The binder covers a patch on a bacterial DUF2344 domain-containing protein where exposed hydrophobic side chains lie among charged ones, mostly on helices and loops. It is a 91-residue minibinder that meets this surface chiefly through its first and fourth helices and adjoining loops.

Target sequence: MKLMVRYRKTGPVRFISHLDTERFWRRAVRRAGLPAVRTRGFSVREKIELGYPLPVGCESEGEDFVLELEGEIEPETVADRLAAVMPEGFGVAGVFPYREKESLFIRTRTLVYQVEGKRVELPVENGRSPRLWPFLSEYFGCSEAEAKLFRVTRVEIRYRE

Starting binder: MKMRATKRTAEVLLDFYKAKLMEHEAFGLEPLTDEELKSLKEVVEVLKKELKKVKTDDYFEIEFSKEHIETMKKRYDGSEFNEIFKKALNQ

Here is the predicted structure of the unmutated complex.
């Protein structure tokens, strides 16, 4: 069965890269004792797939990854087991059935941020969104170094139907 | 060695270095030499201590061991957020 796990990423862990966040979740799924379907080939790993990358330094109220499990497990049980192994800054916001054939990345249409409380929406076109820190630098008329001091949270990811 | 920073700059840098410590200790993902780990822990502790004492929204000074600061600058050279740190040290 495929599930979408929605998670929070706040505080210091916002500086952990997208790649290392994926590695973290593989370990978390294992530590939670969840029967993940494994990849085939030389490097056998838990079959998970993250969505559009969160910029380093940006917090999030809801990032998503797809987890494929062997057998049937209630989403609520999966949420509870993952929550039990979360370090500071990571949290489970929800677990949902995932019924789409396409990946989260391909389906991503809009990334919605709050920057010091102001809502900023960035499109994803042809798999690409404007780079956050350069965009904010231009948008607010400051240096990138200054923009990186802003309190920035991704608050919504909009997918196509 | 002295760094001149706002409270916000120091908070961001603390979070950045705490993340590196978490990657090393909790996730097994950040390979560090014994020397680098010692320096990282020292920089984190100095930032924590100084942030507890700060009473102003303006600039304040933080003193670091030159040895530990240079180790961290070298280890994280090329990181976008390390540039904020380097600029603060040049003030």
């Amino acid at each position: 069965m495929k599930l979408m796990v929605r998670y929070r990423k706040t505080g210091p862990v916002r500086f952990i890269s997208h790649l290392d966040t994926e590695r973290f979740w593989r370990r978390a799924v294992r530590r939670a004792g969840l029967p993940a379907v494994r990849t085939r080939g030389f490097s056998v790993r838990e079959k998970i797939e993250l969505g559009y990358p969160l910029p380093v330094g940006c917090e999030s109220e809801g990032e998503d990854f797809v987890l494929e499990l062997e057998g049937e497990i209630e989403p609520e049980t999966v949420a509870d087991r993952l929550a039990a192994v979360m370090p500071e800054g990571f949290g489970v916001a929800g677990v949902f059935p995932y019924r789409e054939k396409e990946s989260l990345f391909i389906r991503t249409r809009t990334l919605v941020y709050q920057v010091e409380g102001k809502r900023v929406e960035l499109p994803v076109e042809n798999g690409r969104s404007p780079r956050l820190w350069p965009f904010l630098s231009e948008y607010f008329g400051c240096s990138e170094a200054e923009a990186k001091l802003f309190r920035v949270t991704r608050v919504e990811i909009r997918y196509r139907e | 060695m002295k760094m001149r920073a706002t409270k916000r700059t120091a908070e961001v840098l603390l979070d950045f270095y705490k993340a590196k410590l978490m990657e090393h200790e909790a996730f097994g993902l950040e390979p560090l030499t014994d020397e680098e780990l010692k320096s990282l822990k020292e920089v984190v502790e100095v930032l924590k201590k100084e942030l507890k004492k700060v009473k102003t929204d303006d600039y304040f000074e933080i003193e670091f061991s030159k040895e530990h600061i240079e180790t961290m600058k070298k280890r994280y050279d090329g990181s976008e957020f390390n540039e904020i740190f380097k600029k603060a040290l040049n003030q």

All structures and binding effects here are model predictions, and experiments might show otherwise. Each trial mutates the incumbent, the best binder so far, and is compared with it.

Trial 1 makes V12Y and D15G in helix 1. The binder's Val12 rests on target Leu149, while its Asp15 lies against the target's Pro12 and Phe15 and forms a salt bridge with Arg14. Bearing these substitutions, the binder is predicted to bind far less strongly. The tyrosine reaches target Phe15, Lys148 and Leu149, but the glycine cannot pair with Arg14, and binder Glu11 loses its bridge to target Arg151. Lost charge pairs and glycine's poor helix propensity may both contribute.

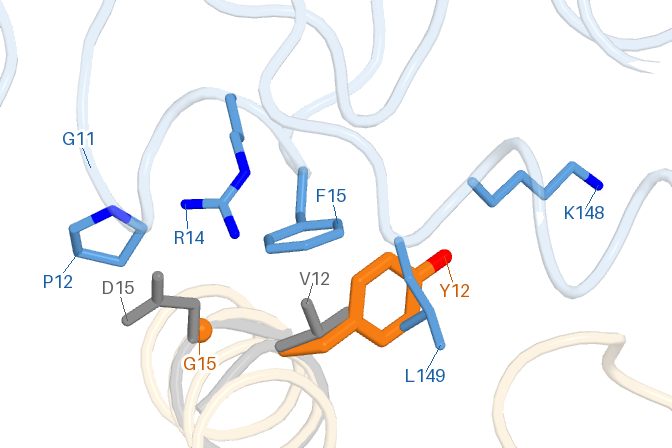
V12Y and D15G near target Pro12, Arg14, Phe15 and Leu149, with old side chains gray, new ones orange and target residues blue. Dashes in these pictures mark polar contacts in a single prediction; only those that persist from model to model count as bonds in the text.

Trial 2 combines A26T in helix 1 with K55D in a loop. Neither original residue keeps a regular contact with the target. The variant's predicted affinity is similar to the incumbent's. The threonine only grazes target Pro87 and the aspartate stays clear, so the interface changes little, although binder Glu30 now sits near the like-charged target Asp20.

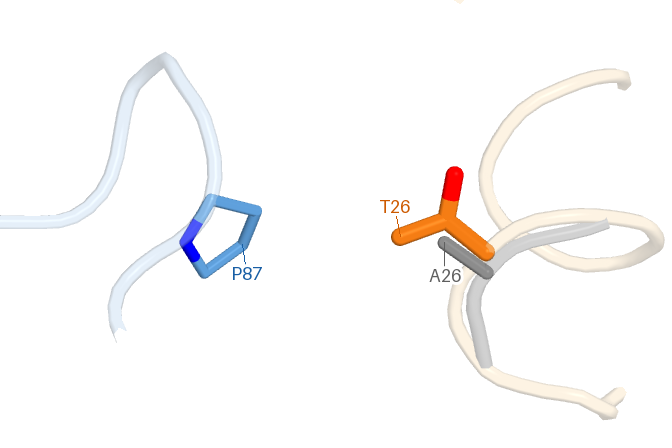
A26T beside target Pro87.

Trial 3 introduces R8K and A19K in helix 1. Binder Arg8 lies against target Arg151 and hydrogen-bonds to the backbone of Leu149, and binder Ala19 touches target Pro12. Under these mutations, predicted affinity drops sharply. The binder can no longer be placed reliably, so new contacts cannot be read. Lysine may be a poor substitute for arginine's hydrogen-bonding group, or too large and charged for position 19.

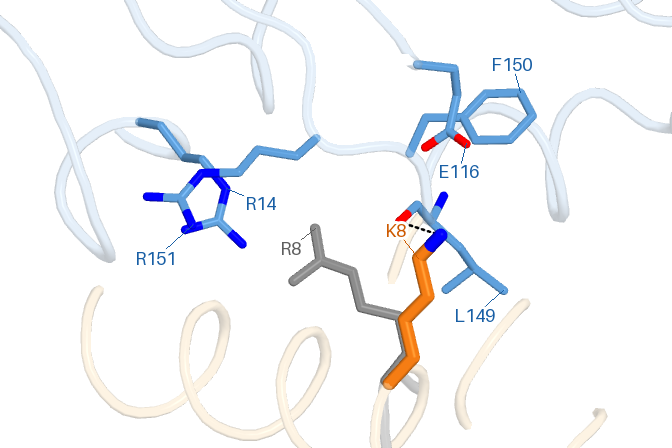
R8K with target Arg14, Leu149 and Arg151.

Trial 4 brings K20R in helix 1, E30N in the following loop and R75F in helix 3. Binder Lys20 brushes target Phe15, while Glu30 and Arg75 have no lasting partner. Following these mutations, the binder is predicted to bind more strongly, and all three are carried forward. Only Asn30 makes a steady contact, a hydrogen bond to target Asp20. Replacing an acid with a neutral donor beside another acid plausibly helps, though no variant isolates that effect.

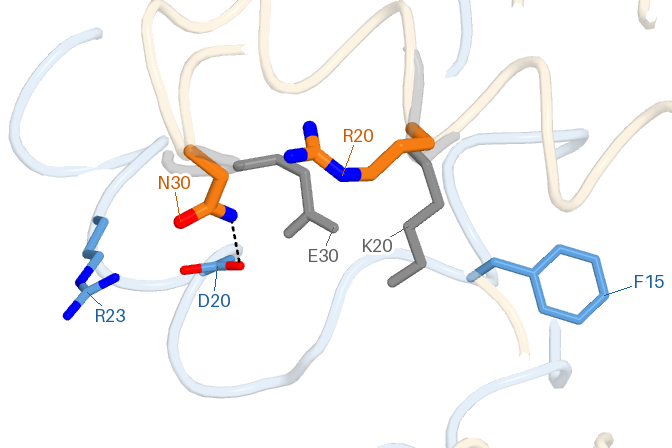
E30N and K20R with target Phe15, Asp20 and Arg23.

Trial 5 pairs V12M with K86I in helix 4. Binder Val12 touches target Leu149, and Lys86 is off the interface. For this binder, the pair is predicted to be binding-neutral. The methionine adds contact with target Phe15, while binder Arg8 shifts from target Arg151 to a salt bridge with Glu116. Gains and losses may cancel.

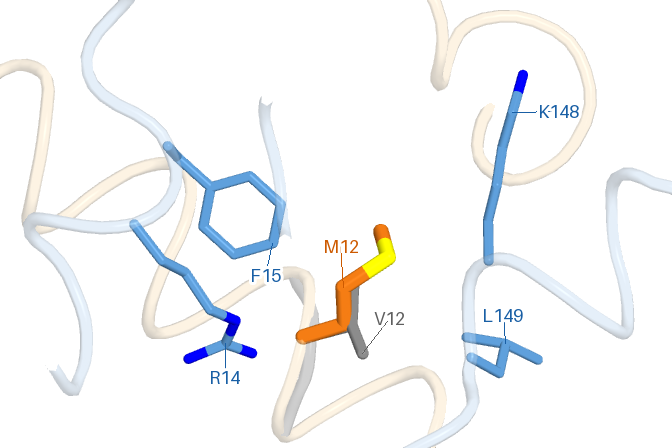
V12M with target Phe15 and Leu149.

Trial 6 makes D15E, E80Q and F81G. Binder Asp15 pairs with target Arg14, and the loop residue Glu80 hydrogen-bonds to target Trp133 and Lys148. Binder Phe81, in helix 4, nestles among the target's Phe15, Val56, Gly57, Trp133 and Lys148. Bearing these substitutions, the binder is expected to bind less strongly. The new glutamate bridges target Arg14 and Arg151, but the glutamine touches only Val56 and the glycine nothing. Losing the aromatic ring is a likely cause, though binder Arg8 also loses its backbone hydrogen bond.

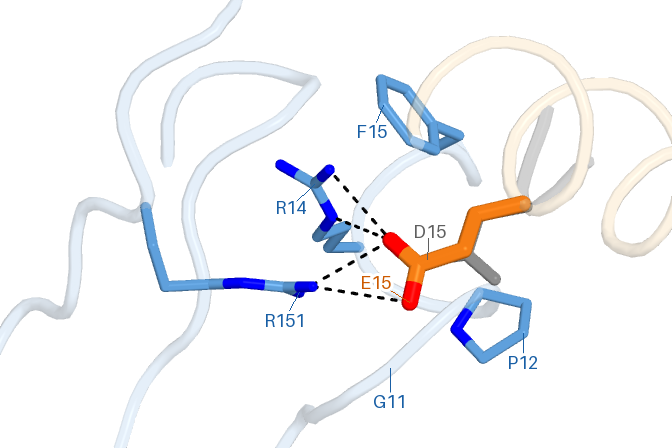
D15E with target Arg14, Phe15 and Arg151.

Trial 7 tests R8F, K18R and E80W. In the binder, Arg8 bonds to the backbone of target Leu149, Lys18 touches target Pro12, and Glu80 bonds to target Trp133 and Lys148. This variant's computed affinity is lower than the incumbent's. The phenylalanine still touches Leu149, the arginine bridges to target Glu88, and the tryptophan spreads over target Phe15, Val56, Gly57 and Lys148. These contacts apparently fail to repay the lost hydrogen bonds and binder Glu11's broken salt bridge.

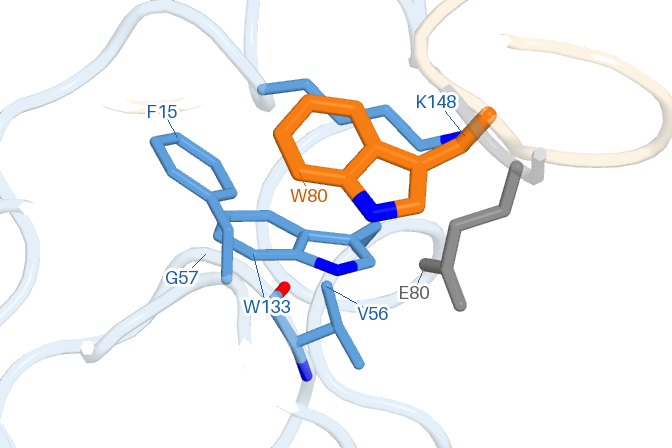
E80W with target Phe15, Val56, Trp133 and Lys148.

Trial 8 combines V12M with N82Y in helix 4. Binder Val12 sits on target Leu149, and Asn82 has no partner. Under these mutations, predicted affinity holds steady. The methionine exchanges Leu149 for target Phe15, probably an even trade of hydrophobic contacts, and the tyrosine stays off the target.

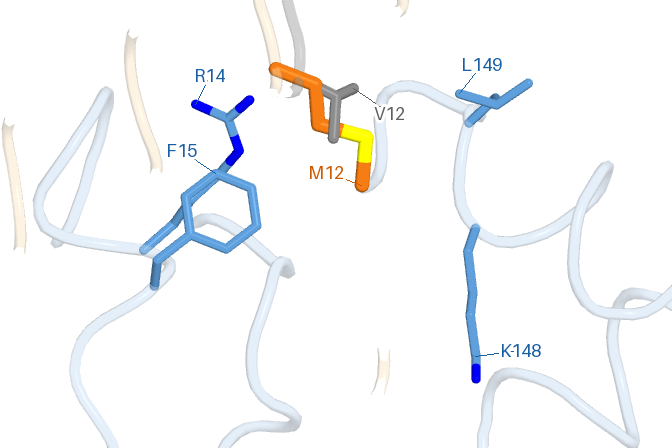
V12M near target Phe15, Lys148 and Leu149.

Trial 9 enlarges the binder's side chains with V12L, A19I and F81W. Val12 touches target Leu149, Ala19 touches target Pro12, and Phe81 fills the site around target Val56. Following these mutations, the binder is predicted to bind more weakly. The leucine moves to target Phe15, the isoleucine adds target Val13 and Ile16, and the tryptophan keeps the phenylalanine's partners. Binder Arg8 again leaves target Arg151. The contacts do not clearly explain the loss, though the added bulk may disturb how the helices sit.

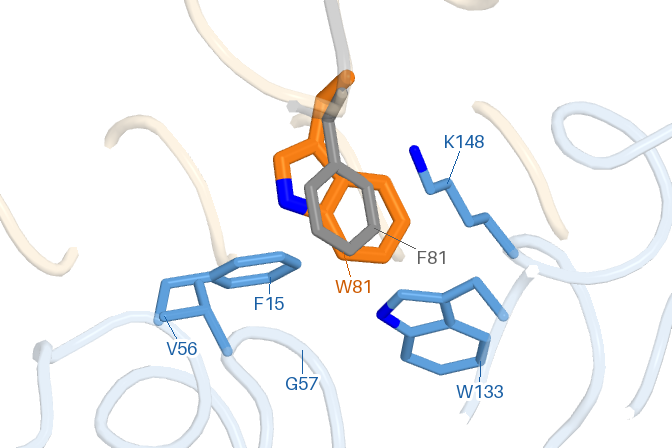
F81W among target Phe15, Val56, Gly57, Trp133 and Lys148.

Trial 10 joins V12M to the loop mutation T56N. Binder Val12 contacts target Leu149, while Thr56 lies away from the interface. For this binder, the combination is computed to leave binding about the same. The methionine again favors target Phe15 and the asparagine touches nothing. With different companions giving the same result, methionine looks tolerated but offers no evident benefit.

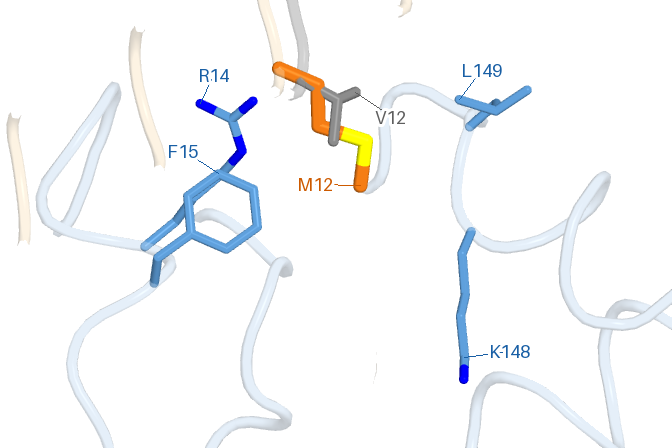
V12M alongside target Arg14, Phe15 and Leu149.

Trial 11 combines A26T with Y76M in helix 3. Binder Ala26 skims target Arg31 and Pro87, and Tyr76 makes no regular contact. Bearing these substitutions, the binder is predicted to bind more strongly, and both enter the incumbent. The threonine settles against Pro87, while the methionine stays off the target. Better packing may help, but A26T brought no gain in trial 2, so Y76M or the changed background could matter as much.

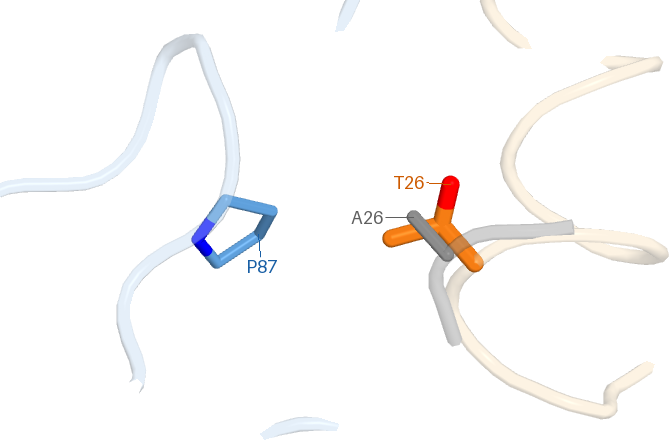
A26T with target Pro87.

Trial 12 makes V12L along with G28K and L29V in the loop after helix 1. Binder Val12 touches target Leu149, Gly28 forms a backbone hydrogen bond with target Arg27, and Leu29 lies across target Asp20, Arg23 and Arg27. The variant's modelled affinity is close to the incumbent's. The new leucine touches both Phe15 and Leu149 on the target, while the lysine and valine keep only glancing contacts. Either the loop contacts contribute little or the leucine offsets their loss.

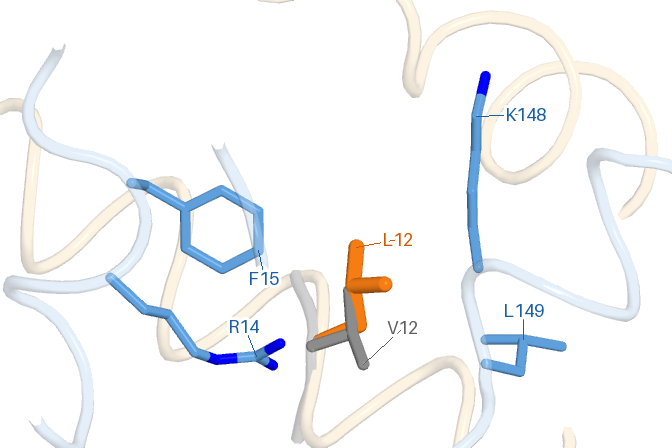
V12L with target Phe15 and Leu149.

Trial 13 introduces D15K and, in helix 4, E83Q. Binder Asp15 bridges to target Arg14, and Glu83 touches target Ala145. Under these mutations, predicted affinity goes down. The glutamine keeps its contact and the lysine lies against target Gly11, Pro12 and Phe15, but the Arg14 bridge disappears, as does binder Glu11's bridge to target Arg151. Reversing a charge beside these arginines is the likelier cause.

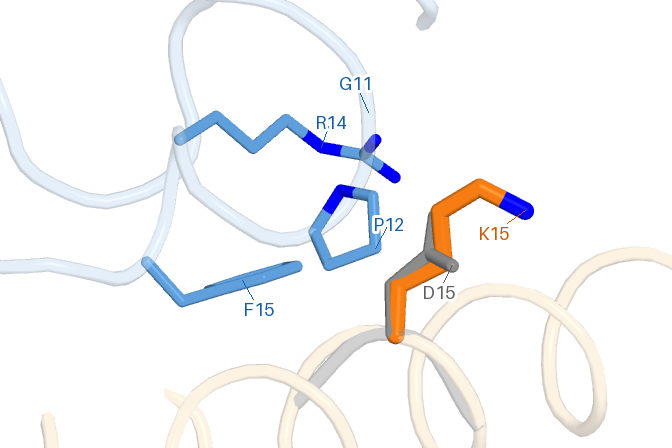
D15K with target Gly11, Pro12, Arg14 and Phe15.

Trial 14 tests E11F, A19V and E80Y. Binder Glu11 and Glu80 form salt bridges with target Arg151 and Lys148 respectively, and Ala19 touches target Pro12. Following these mutations, the binder is expected to bind more weakly. The phenylalanine only brushes target Arg14, the valine adds target Phe15 and Ile16, and the tyrosine lies against target Trp133 and Lys148, keeping a backbone hydrogen bond. Both salt bridges are gone, and hydrophobic contact seems not to compensate.

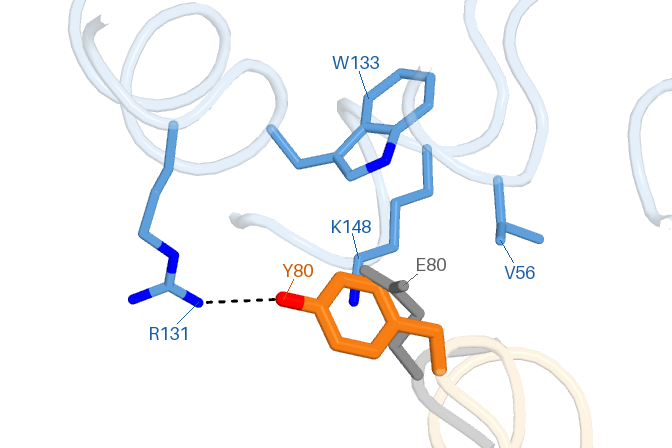
E80Y with target Trp133 and Lys148.

Trial 15 pairs F27M, at the end of helix 1, with E83G. Binder Phe27 sits among target Val13, Ile16, Phe24, Pro87 and Phe90, with a backbone hydrogen bond to Arg27, and binder Glu83 touches target Ala145. For this binder, the pair is predicted to be binding-neutral. The methionine retains Ile16, Phe24 and Phe90, the glycine loses contact, and binder Asn30 gains a hydrogen bond to target Arg23. A flexible hydrophobic side chain appears adequate for this pocket.

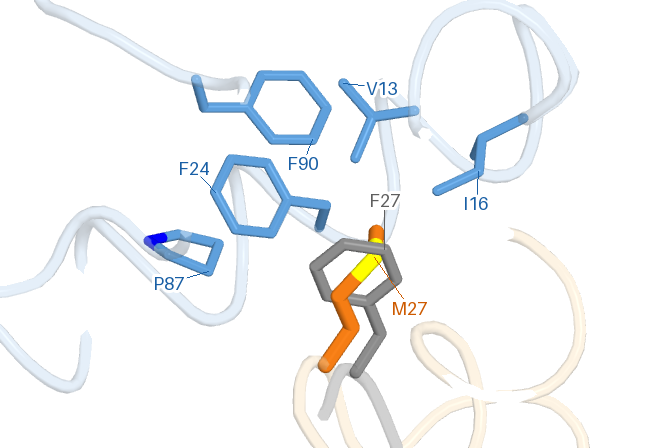
F27M among target Val13, Ile16, Phe24, Pro87 and Phe90.

The best design comes from trial 11 and carries K20R, A26T, E30N, R75F and Y76M. Its interface is modelled with confidence, and it is predicted to bind far more strongly than the starting binder.

Final binder: MKMRATKRTAEVLLDFYKARLMEHETFGLNPLTDEELKSLKEVVEVLKKELKKVKTDDYFEIEFSKEHIETMKKFMDGSEFNEIFKKALNQ

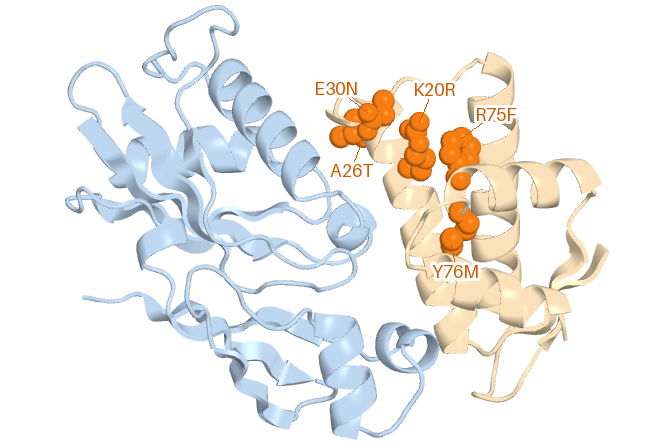
The final complex, with the target pale blue, the binder pale orange and side chains that differ from the start as orange spheres.

Because mutations came in groups, the preferences of single positions remain inferences. The predictions favor hydrophobic anchors at binder positions 27 and 81: phenylalanine or methionine by target Ile16, Phe24 and Phe90, and phenylalanine by target Phe15 and Val56. Around them, they favor acidic residues at binder positions 11, 15 and 80, facing target Arg151, Arg14 and Lys148, and arginine at position 8, bonded to the backbone of target Leu149. Binder position 12 accepts valine, methionine or leucine. At the rim, the favored design places threonine against target Pro87 and neutral asparagine beside target Asp20.

The predictions argue against trading the binder's salt bridges for aromatic bulk, placing glycine or lysine at position 15, removing or enlarging the ring at position 81, and enlarging Ala19. Extra contacts alone are a poor guide on this surface, where the favored designs keep the existing charge pairs and hydrophobic anchors together.